User: A tryptophan stands out on the helical face of this target, the prophage DNA packaging protein NU1 from Lactobacillus, and a nanobody is modelled against that face.

Target sequence: MQSSKPYLNRKEIAKYFGVADSTITYWASLGMPVANIDGRKLYGKASITAWLASHEMPSQKQNKKPVTMGVVKD

Starting nanobody: QVQLVESGGGLVQAGGSLRLSCAASRSIIRPLLMGWYRQAPGKQRELVADIVRNGNTNYADSVKGRFTIARDNAKNTAYLQMNSLKPEDTAVYYCNAIYLDGPPRSLWGQGTQVTVSS

Computed backbone of the complex, before any changes:
Amino acid sequence: MQSSKPYLNRKEIAKYFGVADSTITYWASLGMPVANIDGRKLYGKASITAWLASHEMPSQKQNKKPVTMGVVKD
Amino acid sequence: QVQLVESGGGLVQAGGSLRLSCAASRSIIRPLLMGWYRQAPGKQRELVADIVRNGNTNYADSVKGRFTIARDNAKNTAYLQMNSLKPEDTAVYYCNAIYLDGPPRSLWGQGTQVTVSS
């Protein structure tokens, strides 16, 4: 079930990702981008996907050196 | 620890086809989303295509009609069929998987070079 619209309402975006409506509200509390136009919240498929992808696991940003593989900061 | 195992890149002439694969090895958790981004030298990384575990897909306008993304949820593997390749498709293609266990967490592959010669 796919919409061609670039921006969806909360129920539509939840259905698109196959998650509960409350999951969308939770993501918003974590900083997910939400457009606000005249008091209406609109949810972009592309911008939200990019936001999800930006939560890179720390162990992947590492180093190029084979010797220190697997070292995690902190 | 989950790893993304990528394959399928290479050199191809314009008009040709390639199929990329990305498997999320050692994971029993099904990713919410799997997809590919690409980055050419000097350009920003851009989404190419992604697919939700429920089957919904999204494509960049520049690849619609030429690329098709699919996933096999039992194997946690995504496939990108790239047809009618153009020189402007030349880039490093990075697989991405997004997991939900509390806050979202994403995992990236090491990247696969795709080069389309004219």

How do the two meet?

Reply: The nanobody's CDR1 and CDR3 reach that tryptophan, Trp27. CDR2 lies against the target's Tyr16 and Phe17, while CDR3 and nearby framework residues follow the target from Leu52 to Gln60. Numbering is sequential along each chain, with no antibody scheme, and every replacement is in the nanobody. All structures and binding effects here are calculated, and none is measured.

User: What does p.Tyr99Trp + p.Leu100Phe do in CDR3?

Reply: Computed binding goes up, and this becomes the working design. Trp99 keeps the tyrosine's contact with the target's Met57. Leu100 meets only the target's Trp27, whereas Phe100 also reaches Val19 and Thr23. Larger rings may bury more surface, but this step cannot divide the credit.

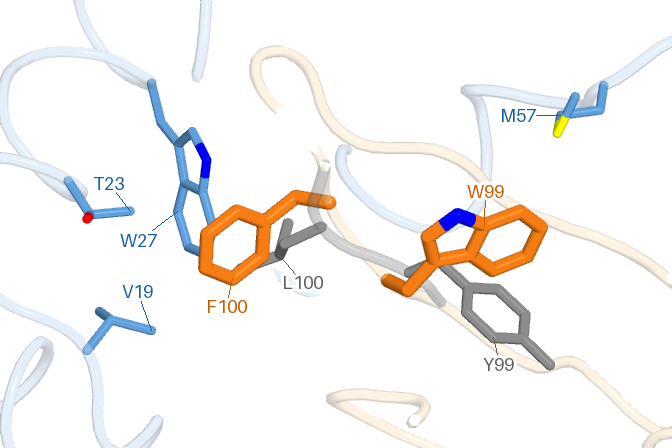
The p.Tyr99Trp + p.Leu100Phe replacements near target Val19, Thr23, Trp27 and Met57, with old side chains gray, new ones orange and target residues blue. Dashes in these pictures mark polar contacts in a single prediction; a bond that most other predictions lack is treated as absent in the text.

User: And p.Thr57Glu + p.Ser106Gly?

Reply: The pair scores far below the working design and is dropped. Position 57 in CDR2 only grazes the target's Tyr16 either way. In CDR3, Ser106 hydrogen-bonds to the target's Ala53 backbone and rests against Ala53 and His55. Glycine keeps only the backbone bonds to His55 and Met57, making the missing serine side chain the likelier cause.

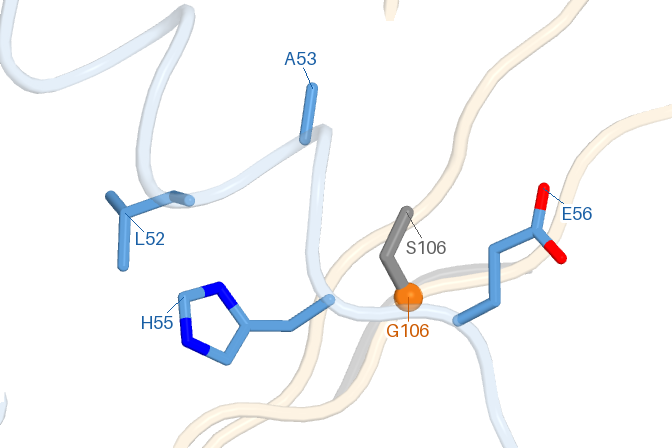
The p.Ser106Gly replacement beside target Leu52, Ala53, His55 and Glu56.

User: How does p.Leu32Phe + p.Trp99Tyr fare?

Reply: The calculation strongly disfavors it, so neither is kept. Phe32 in CDR1 adds the target's Phe17 and Val19 to the leucine's Trp27 contact. But the nanobody moves, Tyr99 has no lasting hold on target Met57, and Phe100 leaves target Val19 and Thr23. The two phenylalanines may compete for space.

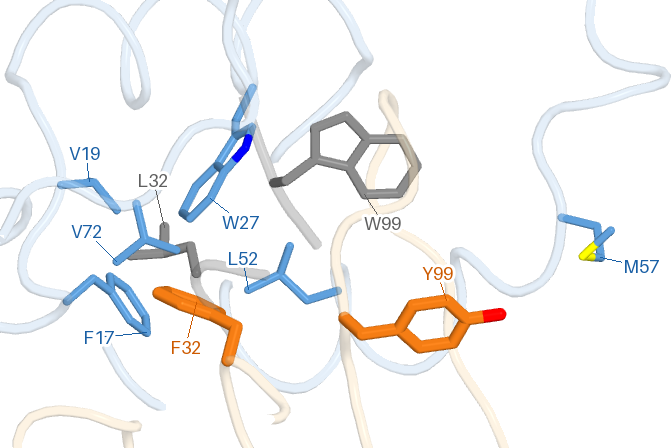
The p.Leu32Phe + p.Trp99Tyr replacements with target Phe17, Val19, Trp27 and Met57.

User: What about p.Leu33Gln alone?

Reply: Computed binding goes down, and Leu33 stays. Glutamine keeps this CDR1 position against the target's Thr49 and adds a hydrogen bond to it, but the nanobody shifts and Ser106 loses its packing against target His55. The new bond may not repay the cost of burying a polar amide.

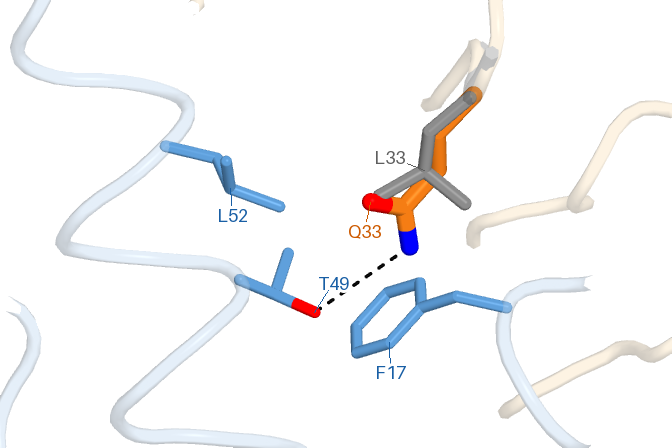
The p.Leu33Gln replacement near target Phe17, Thr49 and Leu52.

User: What happens with p.Leu33Val + p.Phe100Leu?

Reply: This scores above the working design and takes its place. Val33 trades the target's Thr49 for Phe17, a natural partner for a compact hydrophobic side chain. Leu100 again meets only target Trp27. As the nanobody resettles, its Asp50 hydrogen-bonds to target Tyr16 and its Asn96 meets target Ala53, though Ser106 packs less against His55. Neither replacement is isolated, but the phenylalanine's wider reach appears dispensable.

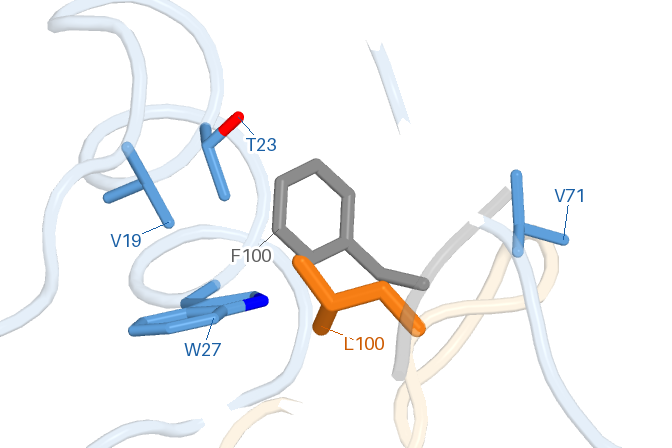
The p.Phe100Leu replacement near target Val19, Thr23 and Trp27.

User: Does p.Asp101Asn + p.Gly102Leu change anything?

Reply: Computed binding holds about level, so the working design stands. At this CDR3 turn, Asp101 has no stable partner and Gly102 only skims the target's Tyr26. Asn101 now brushes that ring and Leu102 lies against it. With a shift, Pro104 trades target Trp51 for Trp27, and the added contact brings no net gain.

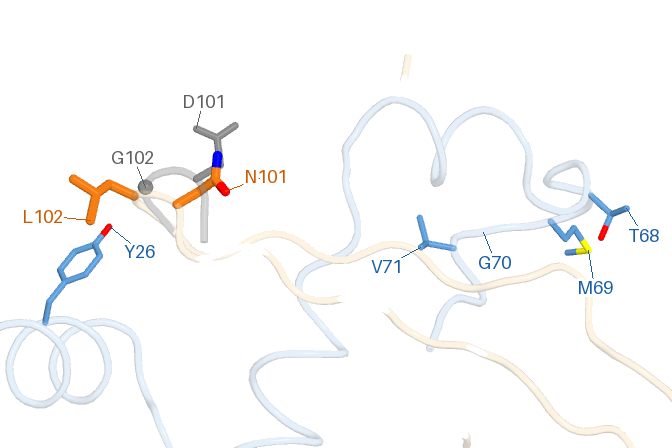
The p.Asp101Asn + p.Gly102Leu replacements near target Tyr26 and Thr68 to Val71.

User: And p.Asp101Ser + p.Ser106Val?

Reply: Computed binding goes down sharply, and both are discarded. Position 101 has no steady partner before or after. Val106 touches the target's Ala53, His55 and Glu56, but all of the serine's hydrogen bonds are gone, and Trp99 comes away from target Met57. Nonpolar contact seems a poor substitute for those bonds.

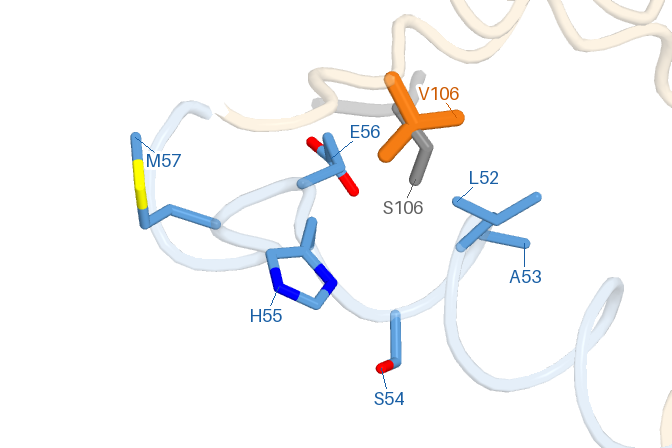
The p.Ser106Val replacement along target Leu52 to Met57.

User: Where does p.Asp50Gln + p.Pro103Met land?

Reply: It scores about even with the working design and is not adopted. Gln50 in CDR2 keeps the aspartate's hydrogen bond to the target's Tyr16 and adds one to Thr49. Met103 in CDR3 skims target Tyr26, as proline does, and also Leu30. The contacts do not explain why the extra bond yields nothing.

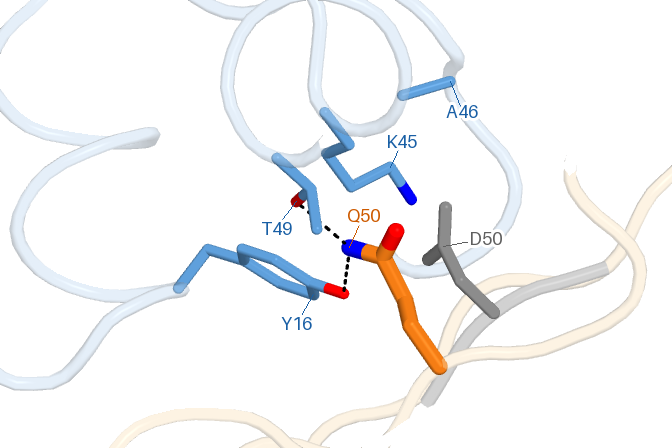
The p.Asp50Gln replacement among target Tyr16, Lys45, Ala46 and Thr49.

User: What comes of p.Val52Phe + p.Arg105Thr?

Reply: It is heavily disfavored by the calculation and set aside. Val52 in CDR2 normally nestles against the target's Tyr16 and Phe17, and Arg105 in CDR3 lies along target Met57. The variant yields no reliable placement, so its contacts are unknown. Phenylalanine may be too bulky, but losing the arginine could also matter.

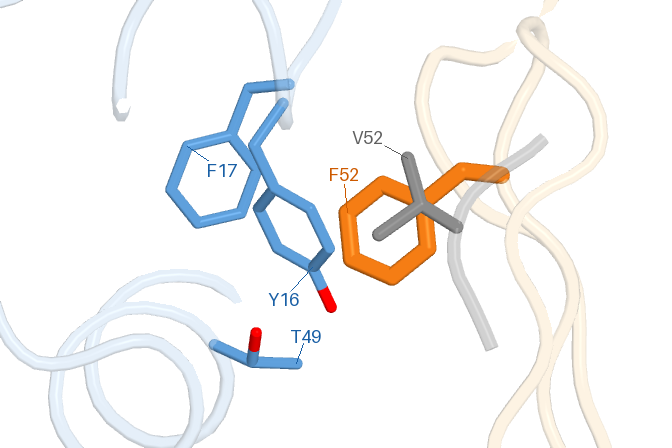
The p.Val52Phe replacement near target Tyr16, Phe17 and Thr49.

User: What does p.Leu100Asp do?

Reply: Computed binding is essentially unchanged, and leucine stays. Aspartate gives up the close contact with the target's Trp27, only brushing it and Val19. The nanobody adjusts so that Pro104 meets target Trp27 and Leu30, which may compensate.

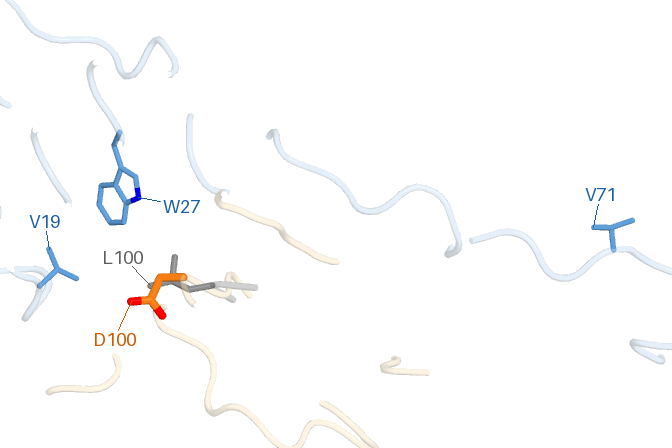
The p.Leu100Asp replacement near target Val19, Trp27 and Val71.

User: How about p.Ser106Thr?

Reply: It scores far below the working design, which keeps its serine. Threonine preserves the backbone bonds to the target's His55 and Met57, but its hydroxyl bonds to the backbone of Leu52 instead of Ala53. The nanobody's Asp50 and Asn96 also lose their partners. One added methyl group apparently upsets a precise fit.

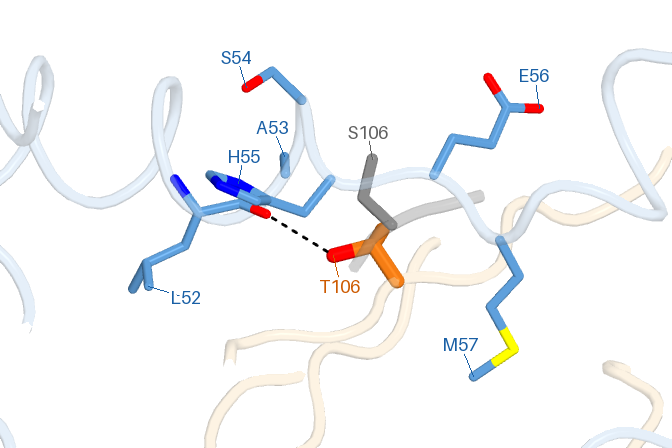
The p.Ser106Thr replacement along target Leu52 to Met57.

User: And p.Asn96His + p.Pro104Ala, both in CDR3?

Reply: Computed binding goes down steeply, so neither carries forward. His96 meets the target's Ala53 as asparagine does. Pro104 sits against target Trp51, Leu52 and His55, whereas alanine only grazes the last two, and Ser106 loses its backbone bond to His55. Proline may both fill this spot and brace the loop, though the histidine could share the blame.

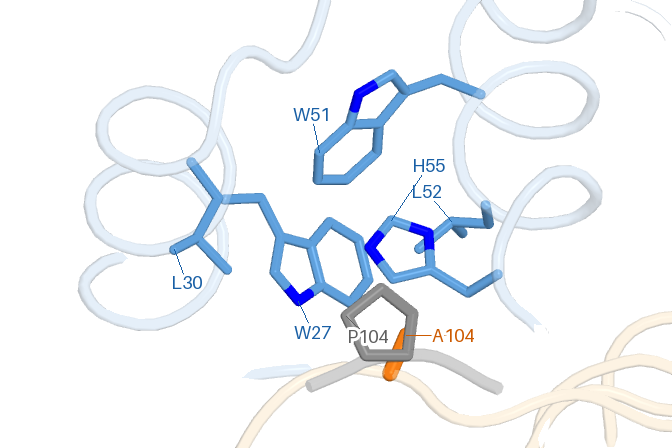
The p.Pro104Ala replacement near target Trp27, Leu30, Trp51, Leu52 and His55.

User: What is the result of p.Thr57Trp + p.Leu100Trp?

Reply: The calculation disfavors this by a wide margin, and it is dropped. Trp57 turns a glancing contact with the target's Gln2 into packing and a backbone hydrogen bond, and Trp100 adds target Thr23 to Trp27. But the nanobody moves, and its Asn96 and Trp108 lose their packing against target Ala53. The bulk may lever it away from that helix.

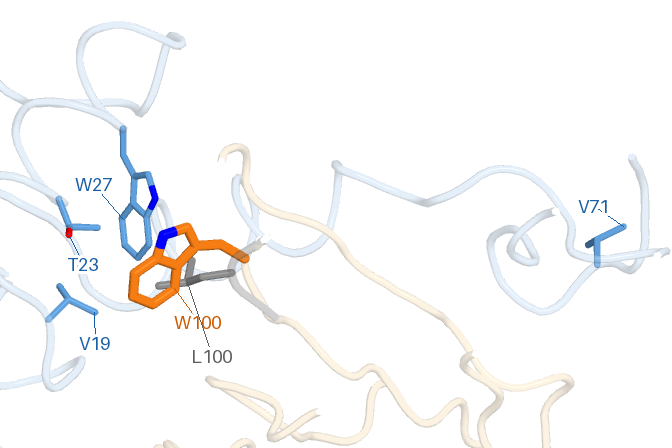
The p.Leu100Trp replacement near target Val19, Thr23 and Trp27.

User: What about p.Asp50Ser?

Reply: It is favored by the calculation and becomes the working design. Serine gives up the hydrogen bond to the target's Tyr16 and only brushes Tyr16 and Thr49. Pro104 loses target Trp51, but framework Tyr37 gains target Ala50 and Ala53, and framework Leu47 gains Ala46. A small, uncharged side chain may let the framework settle closer, which the longer glutamine may do less well.

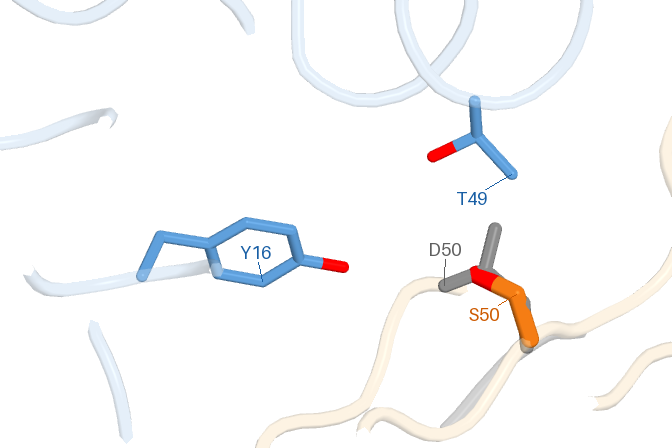
The p.Asp50Ser replacement beside target Tyr16 and Thr49.

User: And p.Ser106Asp?

Reply: Computed binding goes down a long way, so it is not kept. Aspartate still touches the target's Ala53 but loses the hydrogen bonds to Ala53, His55 and Met57. A carboxylate cannot donate to a backbone carbonyl as a hydroxyl can, which probably loosens the loop: Trp99 and Pro104 lose contacts too.

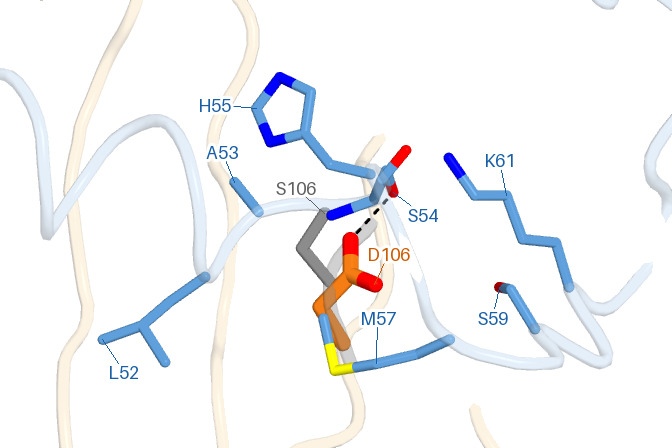
The p.Ser106Asp replacement near target Leu52 to His55 and Met57.

User: How does p.Asn56Ser compare?

Reply: It scores on a par with the working design, so Asn56 remains in CDR2. Serine loses contact with the target's Gln2 but still rests against Tyr16 and hydrogen-bonds to its backbone. The shorter polar side chain seems sufficient.

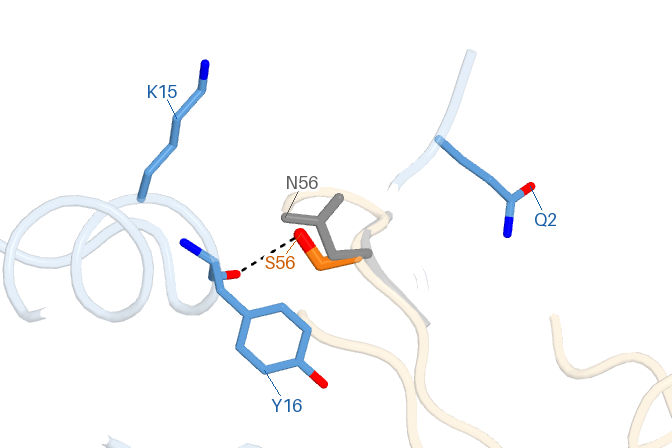
The p.Asn56Ser replacement near target Gln2, Lys15 and Tyr16.

User: And p.Asn56Tyr?

Reply: The calculation has no real preference, and asparagine stays. Tyrosine loses the bond to the target's Tyr16 backbone but spreads across Gln2, Lys15 and Tyr16. Broader contact may offset the missing bond.

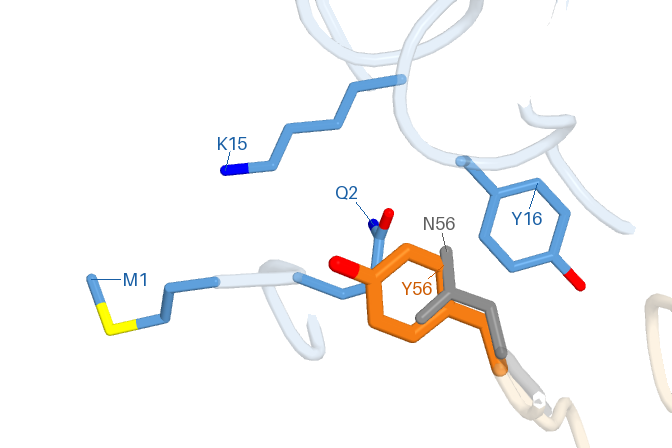
The p.Asn56Tyr replacement near target Met1, Gln2, Lys15 and Tyr16.

User: What does p.Val52Gly + p.Gly55Asp do in CDR2?

Reply: It scores far below the working design and is discarded. Gly52 abandons the target's Tyr16 and Phe17, and Asp55 loses the glycine's faint contact with target Gln2. The nanobody's Arg53 gains a bond to the target's Gly18 backbone, but Asn54 loses its bond to Tyr16. Uncovering the two rings is a plausible cause, though replacing Gly55 may also strain the turn.

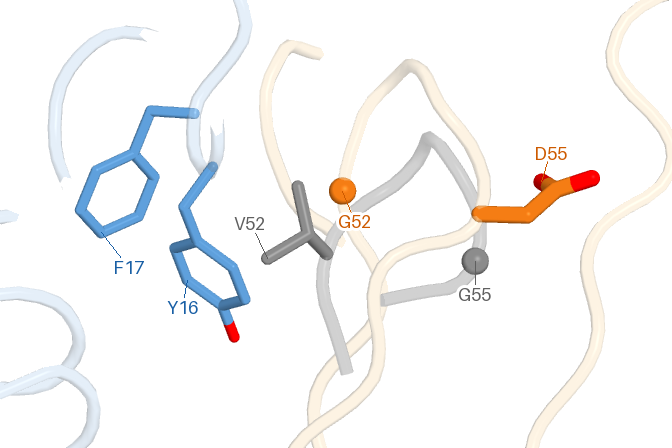
The p.Val52Gly + p.Gly55Asp replacements near target Tyr16 and Phe17.

User: What happens with p.Asn96Val + p.Ser106Lys?

Reply: Computed binding goes down markedly, and the working design stands. Val96 retains contact with the target's Ala53. Lys106 stretches over target Ala53, Ser54 and His55 and bonds to the His55 backbone, but the serine's original hydrogen bonds vanish and the nanobody shifts. As with the other replacements at 106, losing that network is the likely cost.

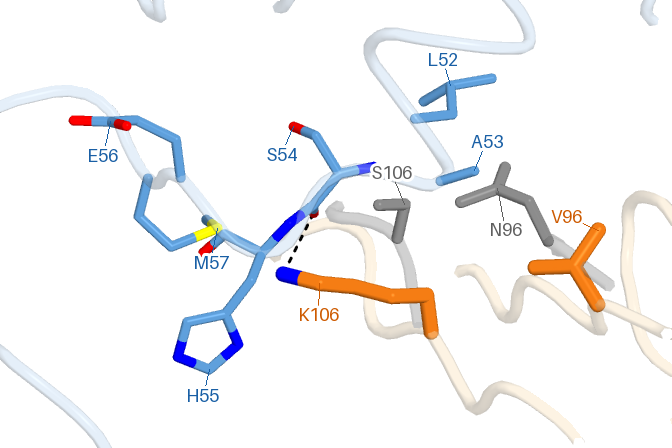
The p.Asn96Val + p.Ser106Lys replacements along target Leu52 to Met57.

User: Which design comes out best overall?

Reply: The one carrying p.Leu33Val + p.Asp50Ser + p.Tyr99Trp. It scores far above the starting nanobody, with a confidently predicted interface.

Final nanobody: QVQLVESGGGLVQAGGSLRLSCAASRSIIRPLVMGWYRQAPGKQRELVASIVRNGNTNYADSVKGRFTIARDNAKNTAYLQMNSLKPEDTAVYYCNAIWLDGPPRSLWGQGTQVTVSS

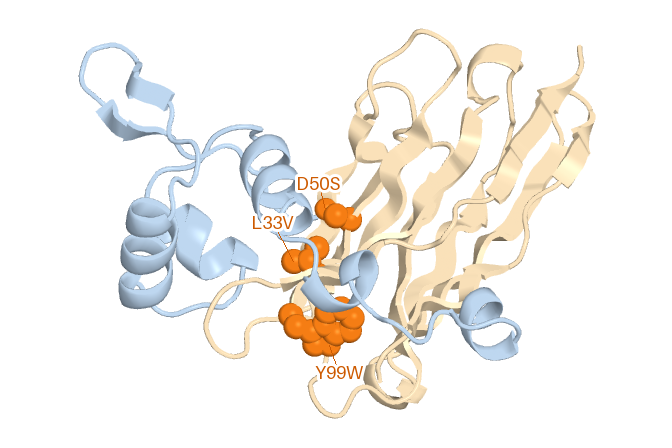
The whole final complex, with the target pale blue, the nanobody pale orange and side chains that differ from the start as orange spheres.

User: So what does this target want from a binder?

Reply: The predictions most clearly favor serine at nanobody position 106, bonded to the target's backbone at Ala53, His55 and Met57. Every variant replacing it falls far behind and lacks the Ala53 bond, and threonine or aspartate alone is enough to cause the fall. Around it, nanobody Ile98 and Trp108 cover target Ala53, while Trp99 and Arg105 meet target Met57. Pro104 and Trp99 look worth keeping, although they change only in paired steps.

Against the target's Tyr16 and Phe17, the predictions favor compact hydrophobic side chains, valine at nanobody positions 33 and 52, again on paired evidence. At position 50 they favor a small, neutral serine, with the framework close to the target's Ala46 to Ala53 helix. Leucines at 32 and 100 cover target Trp27, though 100 tolerates aspartate, and position 56 accepts quite different side chains.

The predictions argue against glutamine at 33, any tested change at 106, and the combinations that add large rings at 32, 52, or 57 and 100 together. Extra contacts or hydrogen bonds do not by themselves raise computed binding, and the favored designs all preserve the CDR3 hold on the target's backbone.